Client: The target is an ABM domain-containing protein from Paenibacillus.

Target sequence: MFVKMYIYHVNLTRIAEYEKIMERADKLYKRYVNYELFYMESEEDPGKFIEVQTYASEELYEIGHKLINKDPEFMDLYQSFEAVLAPHNKEIHEETLRDH

Starting nanobody, numbered sequentially along its chain: QVQLVESGGGLVQAGGSLRLSCAASGRTDGLDIMGWFRQAPGKEREIVGAIEWDDGITYYADSVRGRVTISRDYAQNTVYLQMNSLKPEDTAVYYCAAIVTEYDDDGGDPEAVLYWGQGTQVTVSS

Here is the predicted structure of the unmutated complex.
């Protein structure tokens, strides 16, 4: 199993918009790769999210994302995602995780 | 290496409660995040929730939010999943997961490594 994990902060007034962006992202990704998407808001820190993407292999991730990056919708989607991040904390913590 | 051992699974009636435990052992000094996944028969493994190890910040999947609580015993390297108001759809194998930051002997960049437990069965009957 190959896992991508992200932690970031969403603008509290735009969480509904963030959820729609995640739905759009899931639809786009599933055109090109078989994966699962999970995202969860922190109980203690409103607007803080952990996002987890699981893939059967790193190769499937790499092949799928080469195609996703060429889709014209991807750039629009990425810009929309950046726009809903918290205005004072736009940092995205990213980890690439492989099973041991 | 890190080893994860789950316990506390079993058979419970709908509306009941269970508390799962997962003890991490071995090289746990880089323990960063612990969490719980579950896999029902014929379904993909799905996240239940997670806890950031140092500051105790928790996250819950919408399907279980309000019914589960994740906590930890920092000194014992143990995470807990308290499940309440259990439903038949909560029937699954529950897996503990841990993300551990590990360093190379030669001082290379740290690497995050994912470890899985063997799973514990939870069965919720009507």
């Amino acid at each position: 199993m190959f896992v991508k994990m992200y932690i970031y902060h969403v603008n509290l007034t735009r969480i509904a918009e963030y959820e729609k962006i995640m739905e759009r992202a899931d639809k786009l990704y599933k055109r090109y790769v078989n994966y699962e998407l999970f995202y969860m808001e922190s109980e203690e820190d409103p607007g803080k999210f952990i996002e987890v993407q699981t893939y059967a292999s790193e190769e499937l991730y790499e092949i799928g994302h080469k195609l996703i990056n060429k889709d014209p919708e991807f750039m629009d989607l990425y810009q929309s995602f950046e726009a809903v991040l918290a205005p004072h904390n736009k940092e995205i913590h990213e980890e690439t995780l492989r099973d041991h | 290496q890190v080893q994860l051992v789950e316990s506390g699974g079993g058979l419970v009636q709908a509306g009941g409660s269970l508390r799962l435990s997962c003890a991490a052992s071995g090289r746990t000094d880089g323990l960063d995040i612990m969490g719980w996944f579950r896999q029902a028969p014929g379904k993909e493994r799905e996240i239940v929730g997670a806890i950031e190890w140092d500051d105790g910040i928790t996250y819950y999947a919408d399907s279980v939010r309000g019914r589960v609580t994740i906590s930890r015993d920092y000194a014992q390297n143990t995470v807990y999943l308290q499940m309440n108001s259990l439903k038949p759809e909560d029937t699954a194998v529950y897996y503990c997961a841990a993300i551990v930051t590990e360093y190379d002997d030669d001082g290379g960049d740290p690497e995050a490594v994912l470890y899985w437990g063997q799973g514990t069965q939870v069965t919720v009957s009507s």

Consultant: The structures and effects on binding here are a model's predictions, plausible estimates rather than measurements.

Client: What happens with proline in place of Ile33, proline in place of Ala50 and phenylalanine in place of Leu114?

Consultant: Ile33, in CDR1, rests on target Met5, and Ala50, in CDR2, grazes target Met40. Leu114, in CDR3, lies against target Val3 and forms a backbone hydrogen bond with target His100. The variant is predicted to destabilize the complex greatly, so the starting design remains the parent. No reliable binding mode emerges. The prolines may distort the nanobody's strands, but no substitution is tested separately.

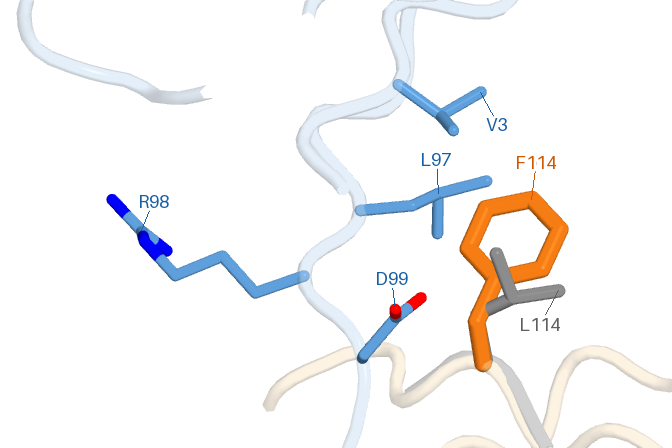
Phenylalanine in place of Leu114, overlaid on the parent's pose near target Val3 and Leu97, with the old side chain gray, the new one orange and target residues blue. Here and below, any dashes link polar atoms that lie close in one sampled model; a bond that most other predictions lack is treated as absent in the text.

Client: How about methionine in place of Glu52, with glutamine in place of both Leu114 and Tyr115?

Consultant: Glu52, in CDR2, forms a salt bridge with target Lys48, while Leu114 and Tyr115 cover target Val3 and His100. A large reduction in affinity is expected, and the parent stays. The model cannot settle on a placement, perhaps because a charge pair disappears just as CDR3's packing surface turns polar.

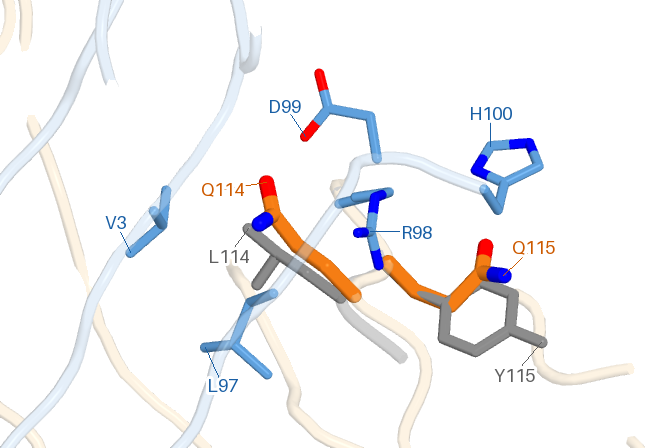
Glutamine in place of Leu114 and Tyr115, overlaid on the parent's pose near target Val3 and His100.

Client: And valine in place of Ile57, methionine in place of Tyr59 and phenylalanine in place of Tyr115?

Consultant: In CDR2, Ile57 only brushes the target, whereas Tyr59 lies across target Met40, Ser42, Phe49 and Ile50. Tyr115 leans on target His100. These substitutions are predicted to destabilize the complex severely and are dropped. The docking becomes uncertain. Losing the broad Tyr59 ring is a plausible cause, though the other changes could contribute.

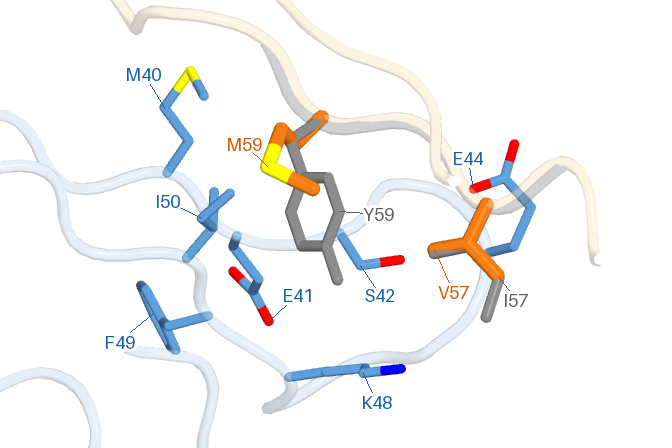
Methionine in place of Tyr59 and valine in place of Ile57, overlaid on the parent's pose near target Met40, Ser42 and Ile50.

Client: What does arginine in place of Ile33 do alone?

Consultant: Ile33 makes a hydrophobic contact with target Met5. The substitution is expected to enhance affinity, and this variant becomes the parent. Arginine still lies on Met5. Elsewhere, binder Leu114 gains a backbone hydrogen bond with target Arg98, and binder Trp116 meets target Met1. Arginine's long aliphatic stem probably preserves the packing while its charge suits an acidic target.

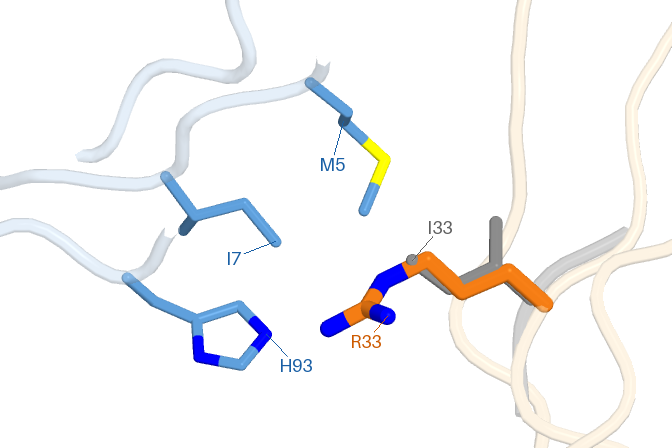
Arginine in place of Ile33, near target Met5, Ile7 and His93.

Client: What about serine in place of Asp55, lysine in place of Thr58 and arginine in place of Ala112?

Consultant: Asp55, in CDR2, has no lasting target contact. Nearby Thr58 hydrogen-bonds with target Glu43 and Glu44, largely through backbone atoms, and Ala112, in CDR3, skims target Glu95, Thr96 and Leu97. Together the substitutions are predicted to stabilize the complex, and all carry forward.

Ser55 stays free, while Lys58 keeps the backbone bonds and adds salt bridges to target Glu43 and Glu44. Arg112 lies on target Leu97 and pairs with target Glu95, as does binder Arg33, which leaves Met5. Framework contacts also shift. Better charge complementarity is the likely benefit, though no single substitution can be credited.

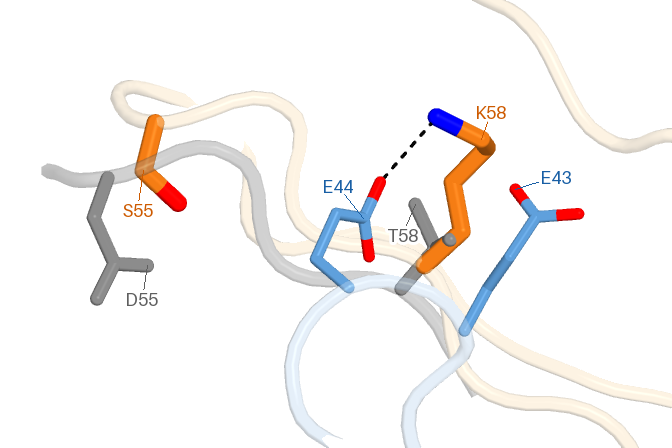
Lysine in place of Thr58 and serine in place of Asp55, with target Glu43 and Glu44.

Client: Suppose we put proline in place of Arg112?

Consultant: Arg112 has that salt bridge to target Glu95 and rests on target Leu97. Affinity is expected to stay about the same, so the parent keeps arginine. Proline sits against both residues, and binder Arg33 returns from Glu95 to target Met5. The salt bridges to Glu95 therefore seem dispensable, or offset by packing.

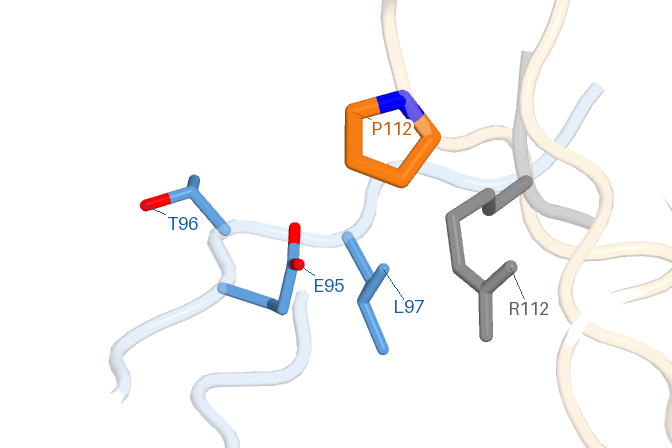
Proline in place of Arg112, beside target Glu95, Thr96 and Leu97.

Client: What comes of serine in place of Lys58, valine in place of Tyr59 and tryptophan in place of Arg112?

Consultant: Lys58 bonds with target Glu43 and Glu44, Tyr59 spans target Met40 through Ser42 plus Lys48 and Ile50, and Arg112 engages target Glu95 and Leu97. The prediction is a sharply destabilized complex, leaving the parent unchanged. Ser58 hardly reaches the glutamates, and Val59 misses target Glu41 and Lys48. Trp112 contacts target His93, Glu95 and Leu97, hydrogen-bonding with Glu95, but apparently cannot compensate for the weakened CDR2 contacts.

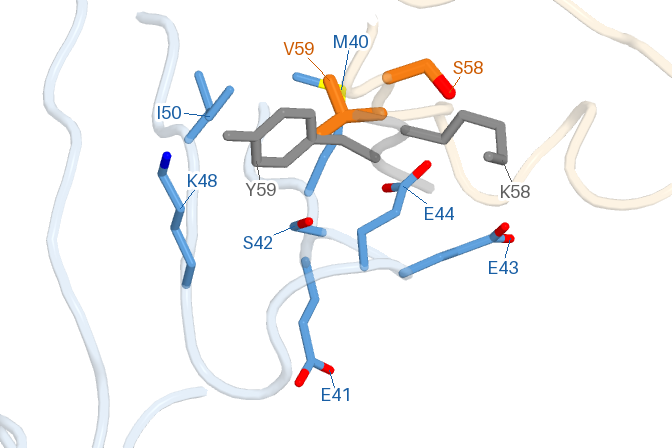
Valine in place of Tyr59 and serine in place of Lys58, near target Met40, Glu43, Glu44 and Ile50.

Client: And going back to isoleucine in place of Arg33?

Consultant: In this parent, Arg33 pairs with target Glu95. The reversal is expected to reduce affinity greatly, so arginine stays. Isoleucine settles on target Met5, and contacts elsewhere rearrange. Since the proline variant lost the same salt bridge at no evident cost, that bridge alone is an unlikely explanation. A long, positive side chain may matter more than a particular partner.

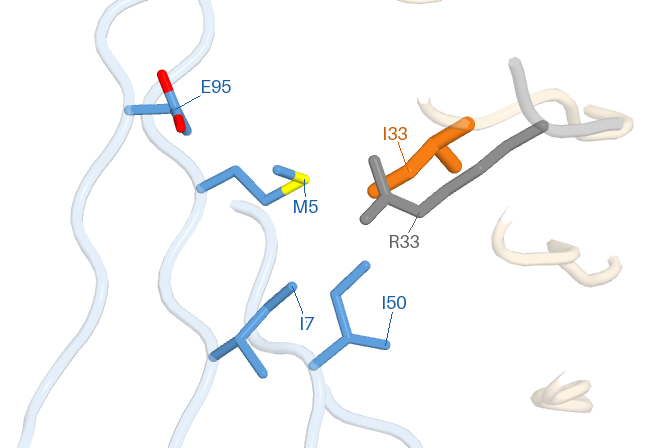
Isoleucine in place of Arg33, near target Met5 and Glu95.

Client: What about tyrosine in place of Gly56, lysine in place of Tyr59 and glycine in place of Ile99?

Consultant: Gly56, in CDR2, lightly touches target Glu44. Tyr59 covers the patch around target Met40 and Ile50, and Ile99, in CDR3, sits on target Met5 and Leu97. This combination is predicted to destabilize the complex heavily and is set aside. No dependable arrangement appears. Removing hydrophobic packing from both loops could explain that, as could replacing a flexible loop glycine.

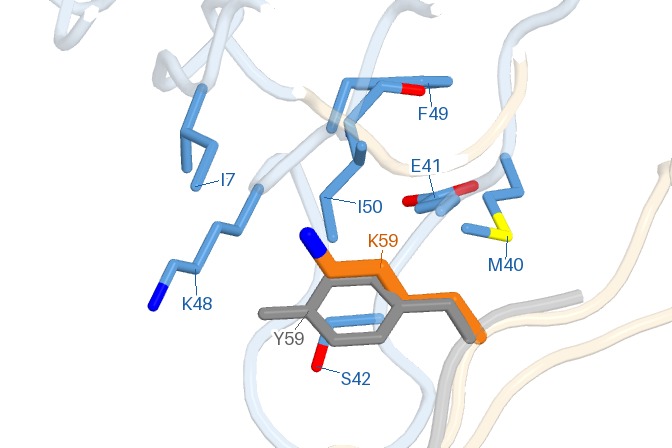
Lysine in place of Tyr59, overlaid on the parent's pose near target Met40, Lys48 and Ile50.

Client: How does the design fare with arginine in place of both Lys58 and Tyr59, and valine in place of Ile99?

Consultant: Lys58 pairs with target Glu43 and Glu44, while Tyr59 and Ile99 pack around target Met40 and Met5, respectively. Expected affinity is much reduced, and the parent stands. The model finds no convincing fit. Arginine at 58 conserves the charge, so suspicion falls more on burying a charge at 59 or shortening residue 99.

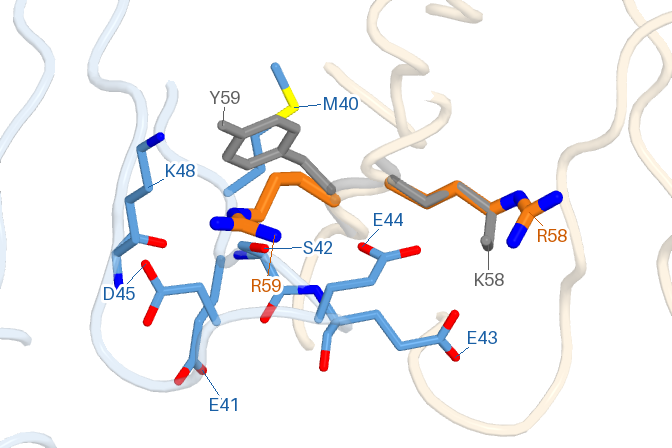
Arginine in place of Tyr59 and Lys58, overlaid on the parent's pose near target Met40, Glu43 and Glu44.

Client: And lysine in place of Arg33, arginine in place of Lys58 and proline in place of Arg112?

Consultant: Arg33 and Arg112 both pair with target Glu95, and Lys58 with target Glu43 and Glu44. This set is predicted to stabilize the complex and becomes the parent. Lys33 rests on target Met5, and Pro112 on target Leu97. Arg58 retains the backbone bonds and the Glu44 salt bridge while lying along Glu43. Binder framework residues Glu44, Arg45 and Glu46 now meet target Glu36, Met1 and Phe38, respectively. Closer packing with positive charge kept at 33 and 58 may explain the gain, but individual shares are unclear.

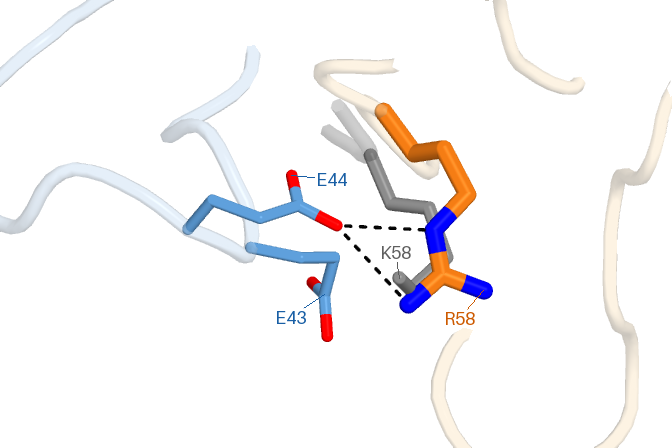
Arginine in place of Lys58, with target Glu43 and Glu44.

Client: What does isoleucine in place of Tyr59 do?

Consultant: Tyr59 stretches over target Met40, Glu41, Ser42 and Ile50. This substitution alone is expected to reduce affinity steeply, so tyrosine stays. Isoleucine holds on to Met40 and Ile50 but loses Glu41 and Ser42. Hydrophobicity seems insufficient here without the reach and flat face of the ring.

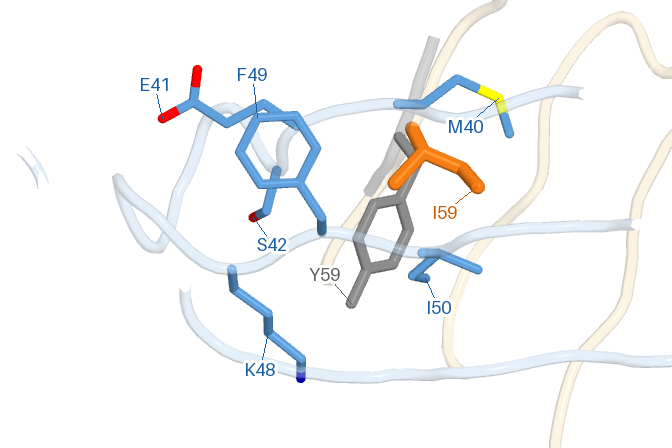
Isoleucine in place of Tyr59, near target Met40, Glu41, Ser42 and Ile50.

Client: What about leucine in place of both Glu52 and Ile57, with proline in place of Arg58?

Consultant: Glu52 pairs with target Lys48, Ile57 makes only glancing contact, and Arg58 bonds with target Glu43 and Glu44. Major destabilization of the complex is predicted, and nothing carries forward. The nanobody's position is poorly defined. Both charge pairs are removed, and proline lacks a backbone amide hydrogen, which may disrupt bonding to the target loop.

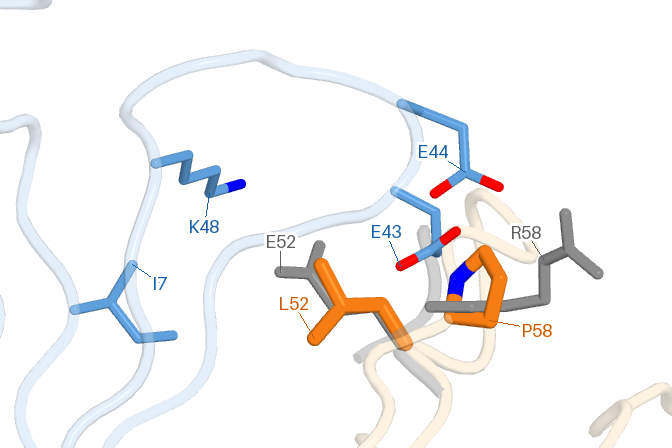
Proline in place of Arg58 and leucine in place of Glu52, overlaid on the parent's pose near target Glu43, Glu44 and Lys48.

Client: And threonine in place of Val113?

Consultant: Val113, in CDR3, lies against target His100. The complex is predicted to be about as stable as before, and the parent keeps valine. Threonine makes the same contact, suggesting that a similar shape suffices and a hydroxyl is tolerated.

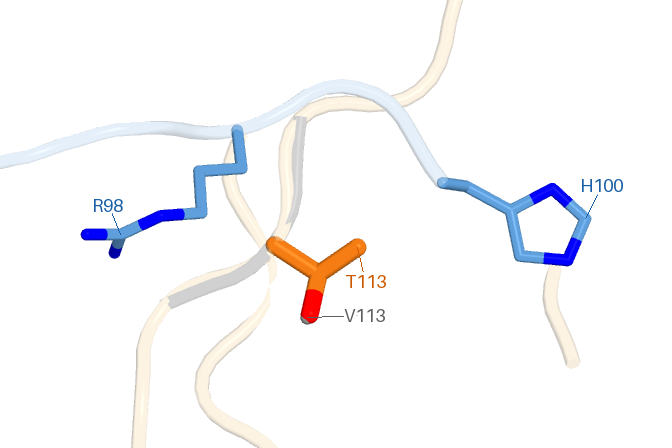
Threonine in place of Val113, near target Arg98 and His100.

Client: How about threonine in place of Glu52, tyrosine in place of Val113 and glycine in place of Tyr115?

Consultant: Glu52 supplies the salt bridge to target Lys48, and Val113 and Tyr115 both touch target His100. The variant is expected to reduce affinity drastically and is not kept. No trustworthy binding geometry emerges. The missing charge, added bulk at 113 or lost ring at 115 could each be responsible.

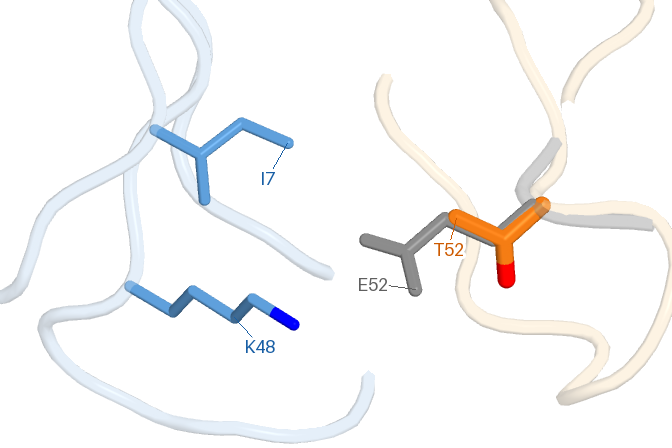
Threonine in place of Glu52, overlaid on the parent's pose near target Ile7 and Lys48.

Client: What happens with tyrosine in place of Arg58?

Consultant: Arg58 combines backbone bonds to target Glu43 and Glu44 with a salt bridge to the latter. Tyrosine is predicted to destabilize the complex profoundly, so arginine remains. The model offers no firm placement. A stiff, neutral ring probably fits this acidic loop poorly, though without contacts that is conjecture.

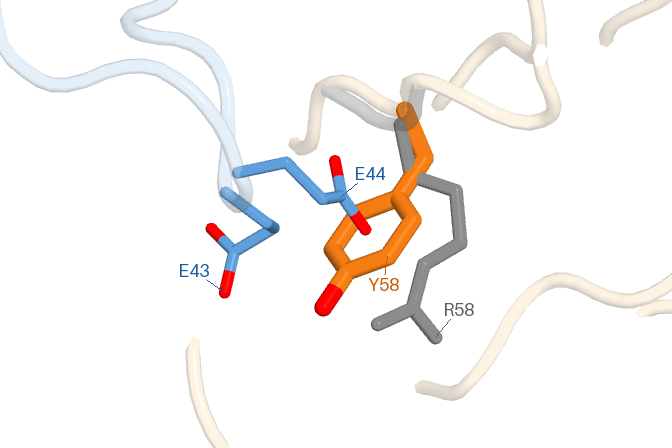
Tyrosine in place of Arg58, overlaid on the parent's pose beside target Glu43 and Glu44.

Client: And isoleucine in place of Lys33, threonine in place of Arg58 and asparagine in place of Gly108?

Consultant: Lys33 rests on target Met5, Arg58 engages target Glu43 and Glu44, and Gly108, in CDR3, has no persistent target contact. Affinity is expected to be far lower, and the parent is retained. Ile33 still touches Met5 and Asn108 stays free, while Thr58 keeps the backbone bonds but trades the salt bridge for a hydrogen bond. With contacts so similar, the loss of positive charge at 33 and 58 is the likeliest reason.

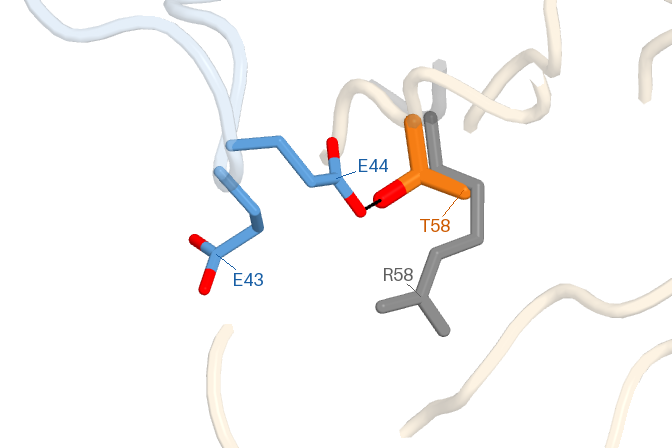
Threonine in place of Arg58, beside target Glu43 and Glu44.

Client: Which design comes out best overall?

Consultant: The current parent, with lysine in place of Ile33, serine in place of Asp55, arginine in place of Thr58 and proline in place of Ala112. It is expected to enhance affinity greatly over the start, and its interface is modelled with confidence.

Final sequence: QVQLVESGGGLVQAGGSLRLSCAASGRTDGLDKMGWFRQAPGKEREIVGAIEWDSGIRYYADSVRGRVTISRDYAQNTVYLQMNSLKPEDTAVYYCAAIVTEYDDDGGDPEPVLYWGQGTQVTVSS

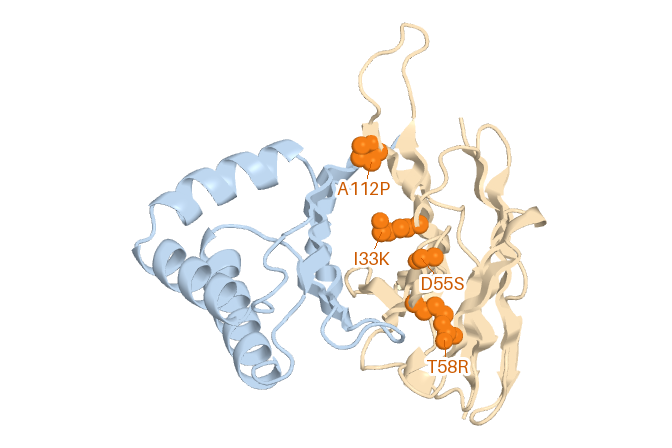
The whole final complex, with the target pale blue, the binder pale orange and side chains that differ from the start as orange spheres.

Client: So what does this target want from a binder?

Consultant: The predictions favor long, positive side chains at binder position 33, over target Met5 and near Glu95, and at 58, where backbone bonds also hold target Glu43 and Glu44. They favor tyrosine at 59, spanning target Met40 through Ser42 and Ile50.

Binder Glu52 opposite target Lys48, Ile99 on target Met5 and Leu97, and Leu114 and Tyr115 along the target's C-terminal end look worth keeping, though they change only in combinations. The binder's framework adds Ile47 on target Phe38 and Met40, and Arg65 paired with target Glu43. There is latitude at 112, which takes proline or arginine, and at 113, which takes valine or threonine.

The predictions argue against isoleucine at 33, neutral residues at 58 and replacing the ring at 59. They also caution against chasing salt bridges for their own sake, since the best design has none to target Glu95.